# Mutations in an antibody Fv designed against a ferredoxin

An asparagine set in a loop rich in glycine and cysteine was the most distinctive residue of the site on the target, a ferredoxin from Pseudomonadota. The structures and effects described here were predicted by modelling, and none was tested in an experiment.

Target sequence: MAKLIFKTSEGDKETVLNKGERVLAAAYKLGLDADGFGECGGNCVCSTCHVFVEKGLELFPESTPAEEDLLDTVFTYQENSRLACQLMLKEETDEVIIELPSA

Starting Fv: VH: EVQLQQSGAELVRPGALVKLSCKASGFTYTAPIIHWVKQRPEQGLEWIGWINPGRGTTIYDPRFRGKASITADTSSNTAYLQLSSLTSEDAAVYYCATFSFFDTPATFYWGQGTTLTVSA VL: DIQMTQSPSSLFASLGGKVTITCKASQDVGNNIAWFQHKPGKGPRLLIHYASSLEPGIPSRFSGSGSGRDYSFSISNLEPEDIATYYCLQDVNGYTFGGGTKLEIK

Predicted structure:
């Protein structure tokens, strides 16, 4: 398991992320799905679950061509941009830090 | 306990319209994404589309545009599949399903299926 | 759209034997492959997700492997209850089922 911190415009929120869990699911547990975050429910046909992985990126699978195609459409893209629905924790760690894009 | 409960078997005439239902219960979060899948004998499984009940957003496989309409009622946690202009090719078992990535490990839940018969 | 090519379409095998079913994706799906068992009159049953992760309660005689575009599913020590149709599914971009494999046991 890992401590998962979401950095949002309204402050940090934290929860636990277990091995095999996805960051999108943790965001839903914290009520971060308001305003359309994660609209496609993890089907990777939208980019509404775009996040920045500030700490722990190596603990998640590499992006697929499908994810990369969606990220190419994101205005705020950075090198640590990922889709939260694709971030399934592969290994236990102490801490993962995710930043939500500002509106 | 998580369940997807589907409506009972339907016998309808060609050219008619039918509306099938799928009630979700036992989820710890609201408005799970609901998929609809068609299964004909010898044809395998065909994905029809899905709905995000909280937003009303739908996506359809191109083969089912004009045939299928997926809606939901969030107050009852029920998704619907409407099939129009029925032909013998629409006779099948229809499943609703959801992929719950909130479970550890992530799990698919399937309804029991609804048999649709189209009689001349 | 991602195409899933599943082989073979049907398969005959003996009790106690082993079978292997393959799925090839039209592009890299990053192990986002699930394998399902489907019997008439019941909803599909998830056996394996993420290419090789066995679902709780599924016997270890079921297995999955592969990477990139090429994935395999195997059943060892075949039992009569394994008579079913088996499907792969990619879940990285929408959902696409393979064509299915009917397994019959003599």

Heavy- and light-chain residues carry the prefixes H: and L:, and unprefixed residues belong to the target. Numbering is sequential along each chain.

Initially, H:Ile33, CDR-H2 and CDR-L3 surrounded the target loop running from Glu39 through Asn43 to Val45. CDR-H3 lay against the stretch from Glu21 to Tyr28, while the light chain also reached Thr64, Pro65, Ala66 and Met88. Each trial was compared with its parent, the best design up to that point.

Trial 1. With tyrosine in place of H:Phe102, threonine in place of L:Asp28, phenylalanine in place of L:Val29 and proline in place of L:Gly30, predicted binding was reduced. In the parent, H:Phe102 rested on Ala25 and Tyr28, and the CDR-L1 residues lay beside Thr64 and Pro65. The variant could not be placed reliably, so its contacts offered no explanation.

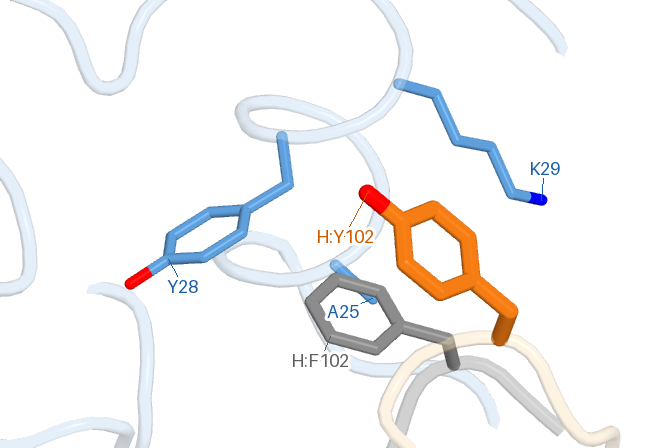
Tyrosine (orange) in place of H:Phe102 (gray), overlaid on the parent's pose, with target residues Ala25, Tyr28 and Lys29 in blue. In every panel, a dashed line is a polar contact in that particular model; the text goes by what most predictions agree on, which may be fewer bonds.

Trial 2. Threonine in place of H:Arg55, tyrosine in place of L:Asp28 and glutamate in place of L:Asn32 were predicted to weaken binding. H:Arg55 had lain against Glu39, and L:Asn32 had grazed Arg22, Thr64 and Gln86. Removing a positive charge beside Glu39 may have been costly, but no dependable pose emerged to support this.

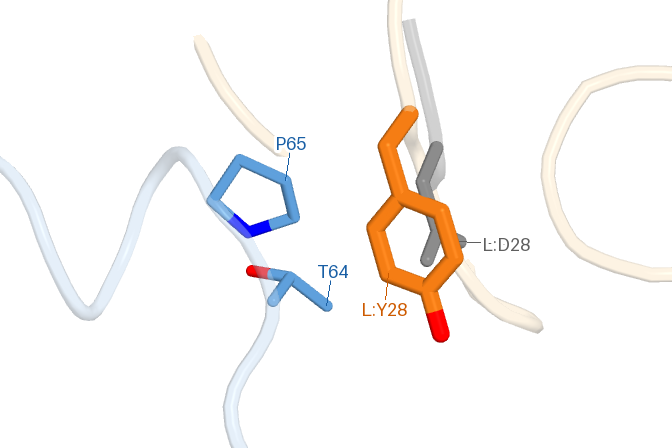
Tyrosine in place of L:Asp28, overlaid on the parent's pose, with Thr64 and Pro65.

Trial 3. With asparagine in place of L:Asp28 and histidine in place of L:Tyr50, predicted affinity fell. The original residues had contacted Pro65 and Met88, respectively. A smaller, more polar ring might cover the methionine less well, although the variant's placement was uncertain.

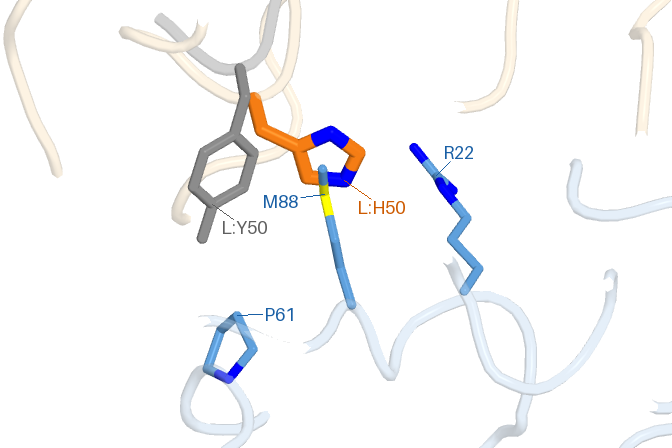
Histidine in place of L:Tyr50, with Arg22, Pro61 and Met88.

Trial 4. Tyrosine in place of H:Phe99, arginine in place of L:Asp28 and tyrosine in place of L:Asn93 were together predicted to be deleterious. H:Phe99 had made no lasting target contact, whereas L:Asp28 and L:Asn93 had met Pro65 and Ala66. Larger side chains may have crowded that helix, but the model gave no reliable arrangement.

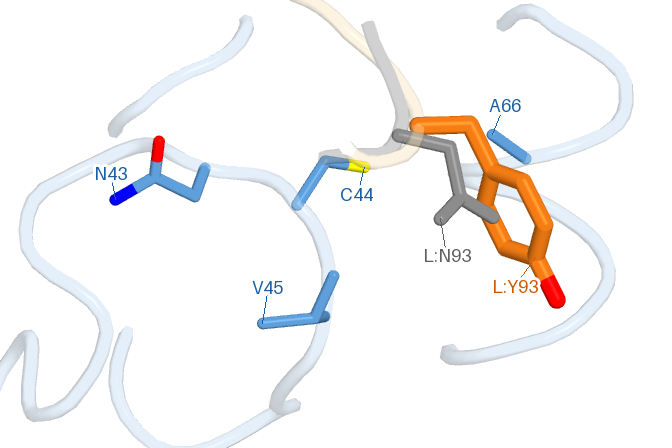
Tyrosine in place of L:Asn93, with Asn43, Cys44, Val45 and Ala66.

Trial 5. With asparagine in place of H:Arg55, leucine in place of H:Phe102 and asparagine in place of L:Tyr95, predicted binding was weaker. The mutations shrank side chains at separate parts of the interface, facing Glu39, the Ala25–Tyr28 patch and Asn43. The resulting pose was too uncertain to show which mattered.

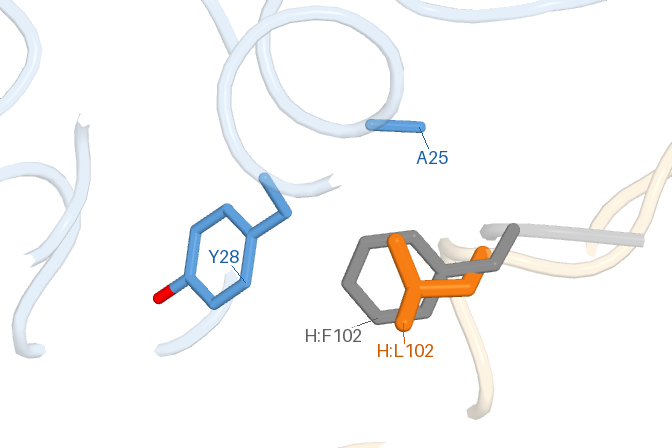
Leucine in place of H:Phe102, with Ala25 and Tyr28.

Trial 6. Phenylalanine in place of L:Val29, introduced alone, was predicted to weaken binding, and the starting design remained the parent. The valine had only brushed Thr64, and the variant had no well-defined pose. The bulky ring may have disturbed the shape of CDR-L1.

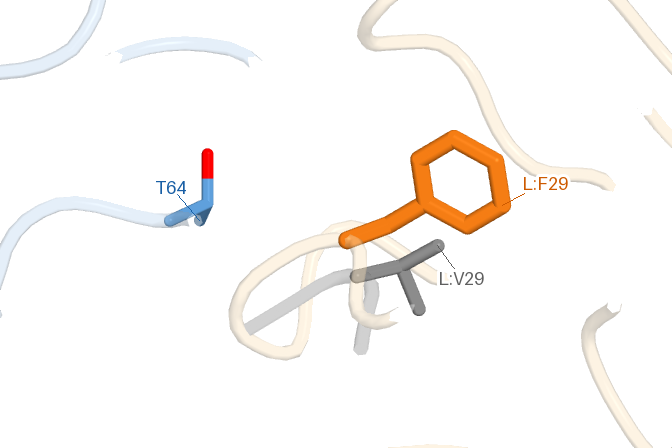
Phenylalanine in place of L:Val29, with Thr64.

Trial 7. With asparagine in place of H:Ala31, methionine in place of H:Phe102 and valine in place of H:Thr104, predicted binding was improved, and the variant became the parent. H:Met102 kept the contacts with Ala25 and Tyr28 and also reached Lys29, perhaps because a flexible chain followed the helix better than a ring. H:Val104 traded a hydrogen bond to Glu21 for packing against Gly20 and Glu21. Neither H:Ala31 nor H:Asn31 engaged the target consistently. The individual contributions were not separated.

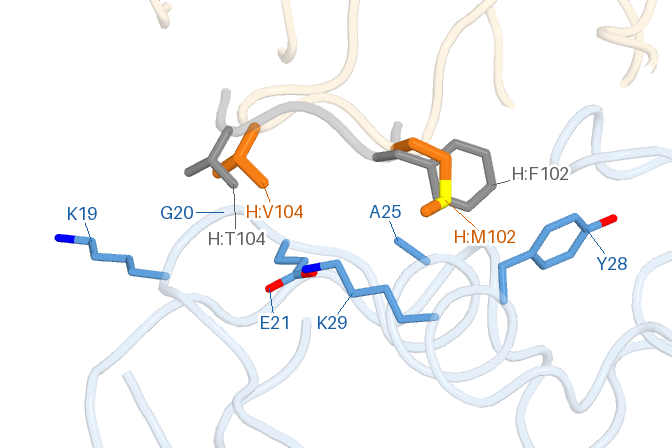
Methionine in place of H:Phe102 and valine in place of H:Thr104, with Gly20, Glu21, Ala25, Tyr28 and Lys29.

Trial 8. Glutamine in place of H:Met102, tyrosine in place of L:His49 and threonine in place of L:Val92 were predicted to be deleterious. The framework residue L:Tyr49 reached Met88, L:Thr92 hydrogen-bonded to Thr64 where valine had packed, and L:Asp91 gained a salt bridge with Arg22. However, the polar H:Gln102 lost methionine's hold on Ala25, Tyr28 and Lys29, which plausibly outweighed those gains.

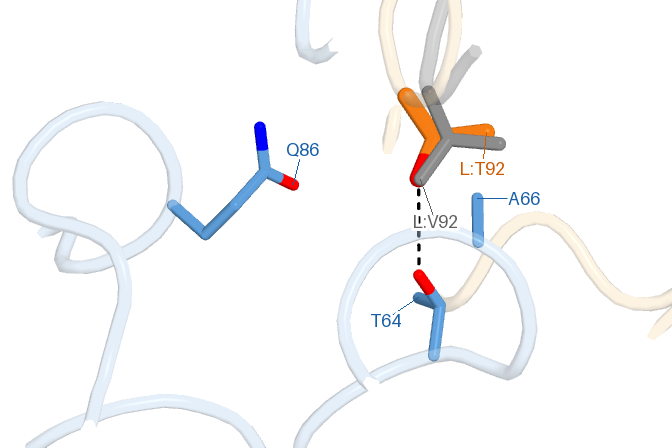
Threonine in place of L:Val92, with Thr64, Ala66 and Gln86.

Trial 9. With leucine in place of H:Ile33, glutamine in place of H:Phe99, glutamate in place of H:Val104 and leucine in place of L:Gly30, predicted affinity fell sharply. In the parent, H:Ile33 covered Cys40 and Gly41, H:Val104 covered Gly20 and Glu21, and the other two made marginal contacts. Repulsion between H:Glu104 and Glu21 was one possible cause, but the variant could not be positioned with confidence.

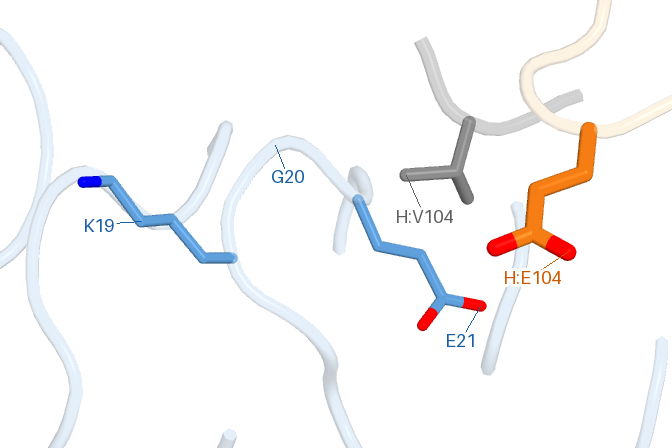
Glutamate in place of H:Val104, overlaid on the parent's pose, with Lys19, Gly20 and Glu21.

Trial 10. Glycine in place of L:Asn93, introduced alone, was predicted to strengthen binding and was carried forward. The asparagine had hydrogen-bonded to the Cys44 backbone and touched Ala66. Glycine instead formed a backbone-to-backbone hydrogen bond with Asn43, to which the L:Gly94 backbone also gained a bond. L:Val92 shifted from Thr64 to Cys44, and L:Tyr95 lost its hydrogen bond to Asn43. Glycine's conformational freedom probably let the CDR-L3 main chain fit the target loop more closely.

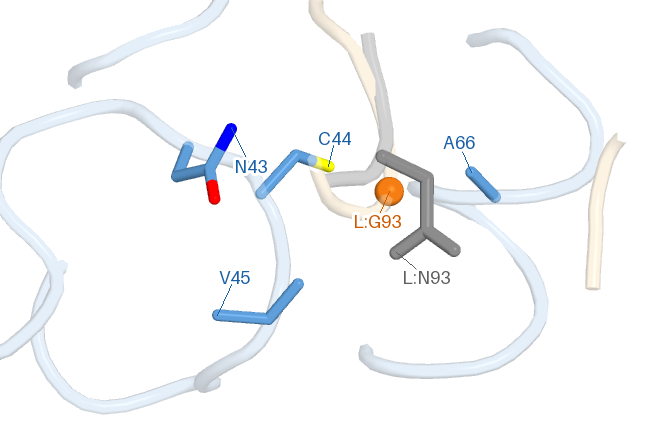
Glycine in place of L:Asn93, with Asn43, Cys44, Val45 and Ala66.

Trial 11. With leucine in place of H:Phe101, tyrosine in place of L:Asp28 and histidine in place of L:Asp91, predicted binding was reduced. H:Leu101 kept contact with Leu24 but exchanged Ala25, Tyr28 and Gly41 for Arg22 and Gly42, while L:Tyr28 met Thr64 as well as Pro65. L:His91 only skimmed Asn43. Although H:His35 gained a hydrogen bond to Asn43, that target residue lost its bonds with L:Gly94 and its packing against L:Tyr95, suggesting a loosened CDR-L3.

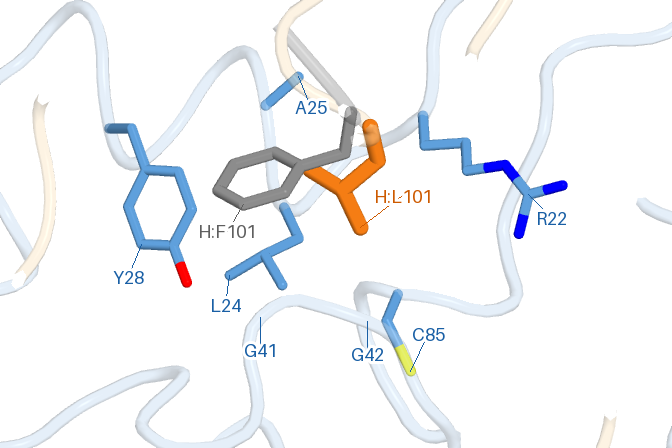
Leucine in place of H:Phe101, with Arg22, Leu24, Ala25, Tyr28, Gly41 and Gly42.

Trial 12. Leucine in place of H:Ile33 and methionine in place of L:Ser53 were predicted to be beneficial, and both were retained. H:Leu33 lightly touched Cys40 and Gly41, where isoleucine had packed against Cys40. L:Met53 just reached Gly20 and Met88, which serine had not. Elsewhere, H:Phe101 left Leu24, Ala25 and Tyr28, while H:Met102 settled against Arg22 and Leu24 and made a main-chain hydrogen bond with Arg22. The benefit may therefore have come indirectly, through a rearranged CDR-H3.

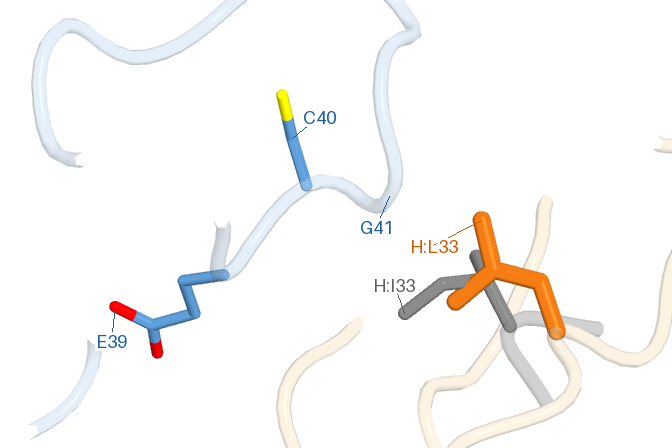
Leucine in place of H:Ile33, with Glu39, Cys40 and Gly41.

Trial 13. With serine in place of H:Thr30, aspartate in place of H:Ser100 and alanine in place of L:Gly30, predicted binding was much weaker. Direct changes were small: H:Ser30 lost a faint contact with Asp33, H:Asp100 made no steady contact, and L:Ala30 grazed Glu62 as well as Thr64. However, H:Phe101 returned to the helix, and H:Met102 lost Arg22 and Leu24. This reversal of the CDR-H3 rearrangement, possibly prompted by the added charge, may explain the loss.

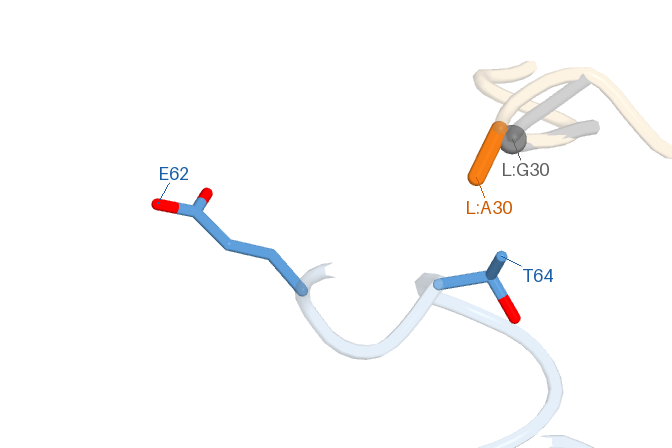
Alanine in place of L:Gly30, with Glu62 and Thr64.

Trial 14. With phenylalanine in place of H:Thr30, arginine in place of H:Gly54, isoleucine in place of L:Val29 and aspartate in place of L:Asn31, predicted affinity rose, giving a new parent. H:Arg54 formed a salt bridge with Asp33, where glycine had offered no contact. H:Phe30 brushed Tyr28 instead of Asp33, L:Ile29 kept valine's light touch on Thr64, and L:Asp31 stayed off the target. The new charge pair was the likeliest contributor, although it was not tested alone.

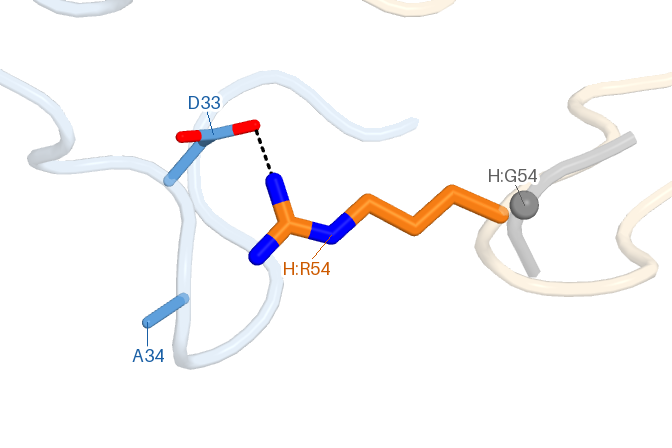
Arginine in place of H:Gly54, with Asp33 and Ala34.

Trial 15. Histidine in place of H:Phe30 and alanine in place of L:Gly30 were predicted to weaken binding. Histidine packed against Tyr28 and hydrogen-bonded to its backbone, a fuller contact than phenylalanine had made. Alanine, like glycine, only grazed Thor64. The contacts did not explain the result.

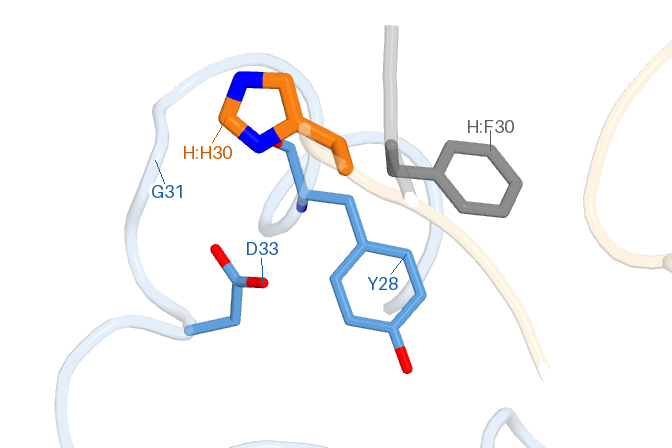
Histidine in place of H:Phe30, with Tyr28, Gly31 and Asp33.

Trial 16. With leucine in place of H:Phe99, leucine in place of L:Gly94 and serine in place of L:Tyr95, predicted binding was greatly reduced. Neither H:Phe99 nor H:Leu99 held the target. L:Leu94 lost glycine's backbone hydrogen bond to Asn43 and merely brushed Val45, while L:Ser95 lost tyrosine's packing on Asn43. H:Trp50 also lost its bond to Asn43, and H:Thr57 its packing on Glu39. H:Phe101 gave up a backbone bond to Arg22. New packing by H:Tyr29 and H:Phe101 apparently could not offset the disruption around Asn43.

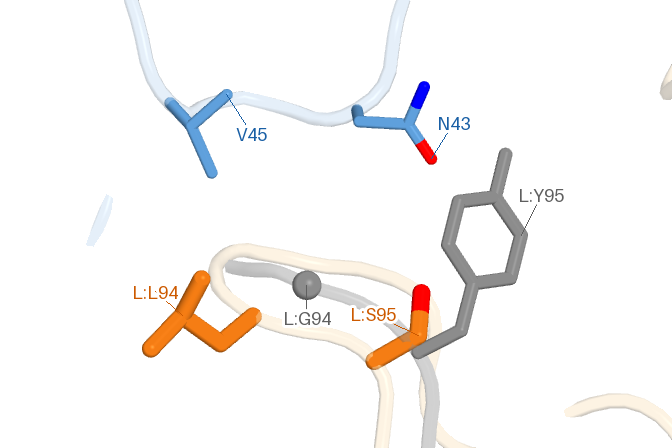
Leucine in place of L:Gly94 and serine in place of L:Tyr95, with Asn43 and Val45.

The best design was that of trial 14, which also carried the mutations of trials 7, 10 and 12. Its predicted binding was much stronger than that of the starting Fv, and its interface was modelled with confidence.

Final Fv: VH: EVQLQQSGAELVRPGALVKLSCKASGFTYFNPLIHWVKQRPEQGLEWIGWINPRRGTTIYDPRFRGKASITADTSSNTAYLQLSSLTSEDAAVYYCATFSFMDVPATFYWGQGTTLTVSA VL: DIQMTQSPSSLFASLGGKVTITCKASQDIGDNIAWFQHKPGKGPRLLIHYASMLEPGIPSRFSGSGSGRDYSFSISNLEPEDIATYYCLQDVGGYTFGGGTKLEIK

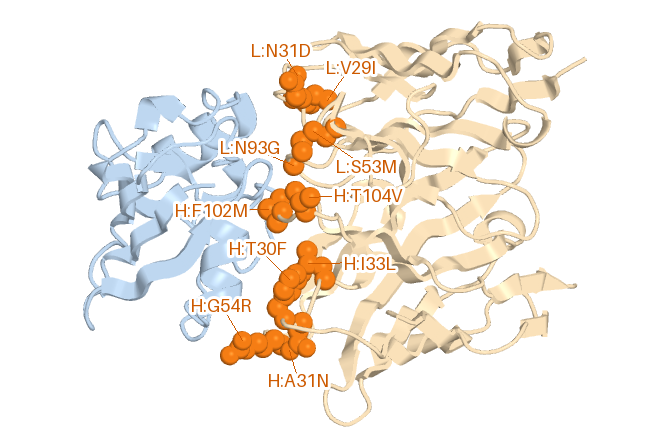
The final complex, with the target in pale blue, the binder in pale orange and side chains that differ from the start as orange spheres.

The predictions favored a binder that enclosed Asn43. Backbone hydrogen bonds came from L:Asp91 and the flexible L:Gly93 and L:Gly94, with the aromatic L:Tyr95 and H:Trp50 completing the enclosure. Of the retained mutations, only glycine in place of L:Asn93 was assessed alone. Along the same target loop, aliphatic H:Leu33, L:Val92 and H:Ile59 covered Cys40, Cys44 and Val45, while polar H:Asn52 and H:Thr57 hydrogen-bonded to Glu39.

In CDR-H3, the favored design used nonpolar side chains, with H:Met102 against Arg22, Gly42 and Cys85 and H:Val104 against Gly20, supported by main-chain bonds to Arg22. Complementary charges paired H:Arg54 with Asp33 and H:Asp103 with Lys29, and the ring of L:Tyr50 covered Met88.

The predictions disfavored phenylalanine in place of L:Val29, where isoleucine was tolerated. They also disfavored combinations that added acidic residues to CDR-H3, put glutamine in place of H:Met102 or stripped contacts from Asn43. Every variant that altered L:Asp28, L:Gly30 or H:Phe99 had weaker predicted binding, always alongside other mutations, so the predictions tentatively favored leaving those residues unchanged.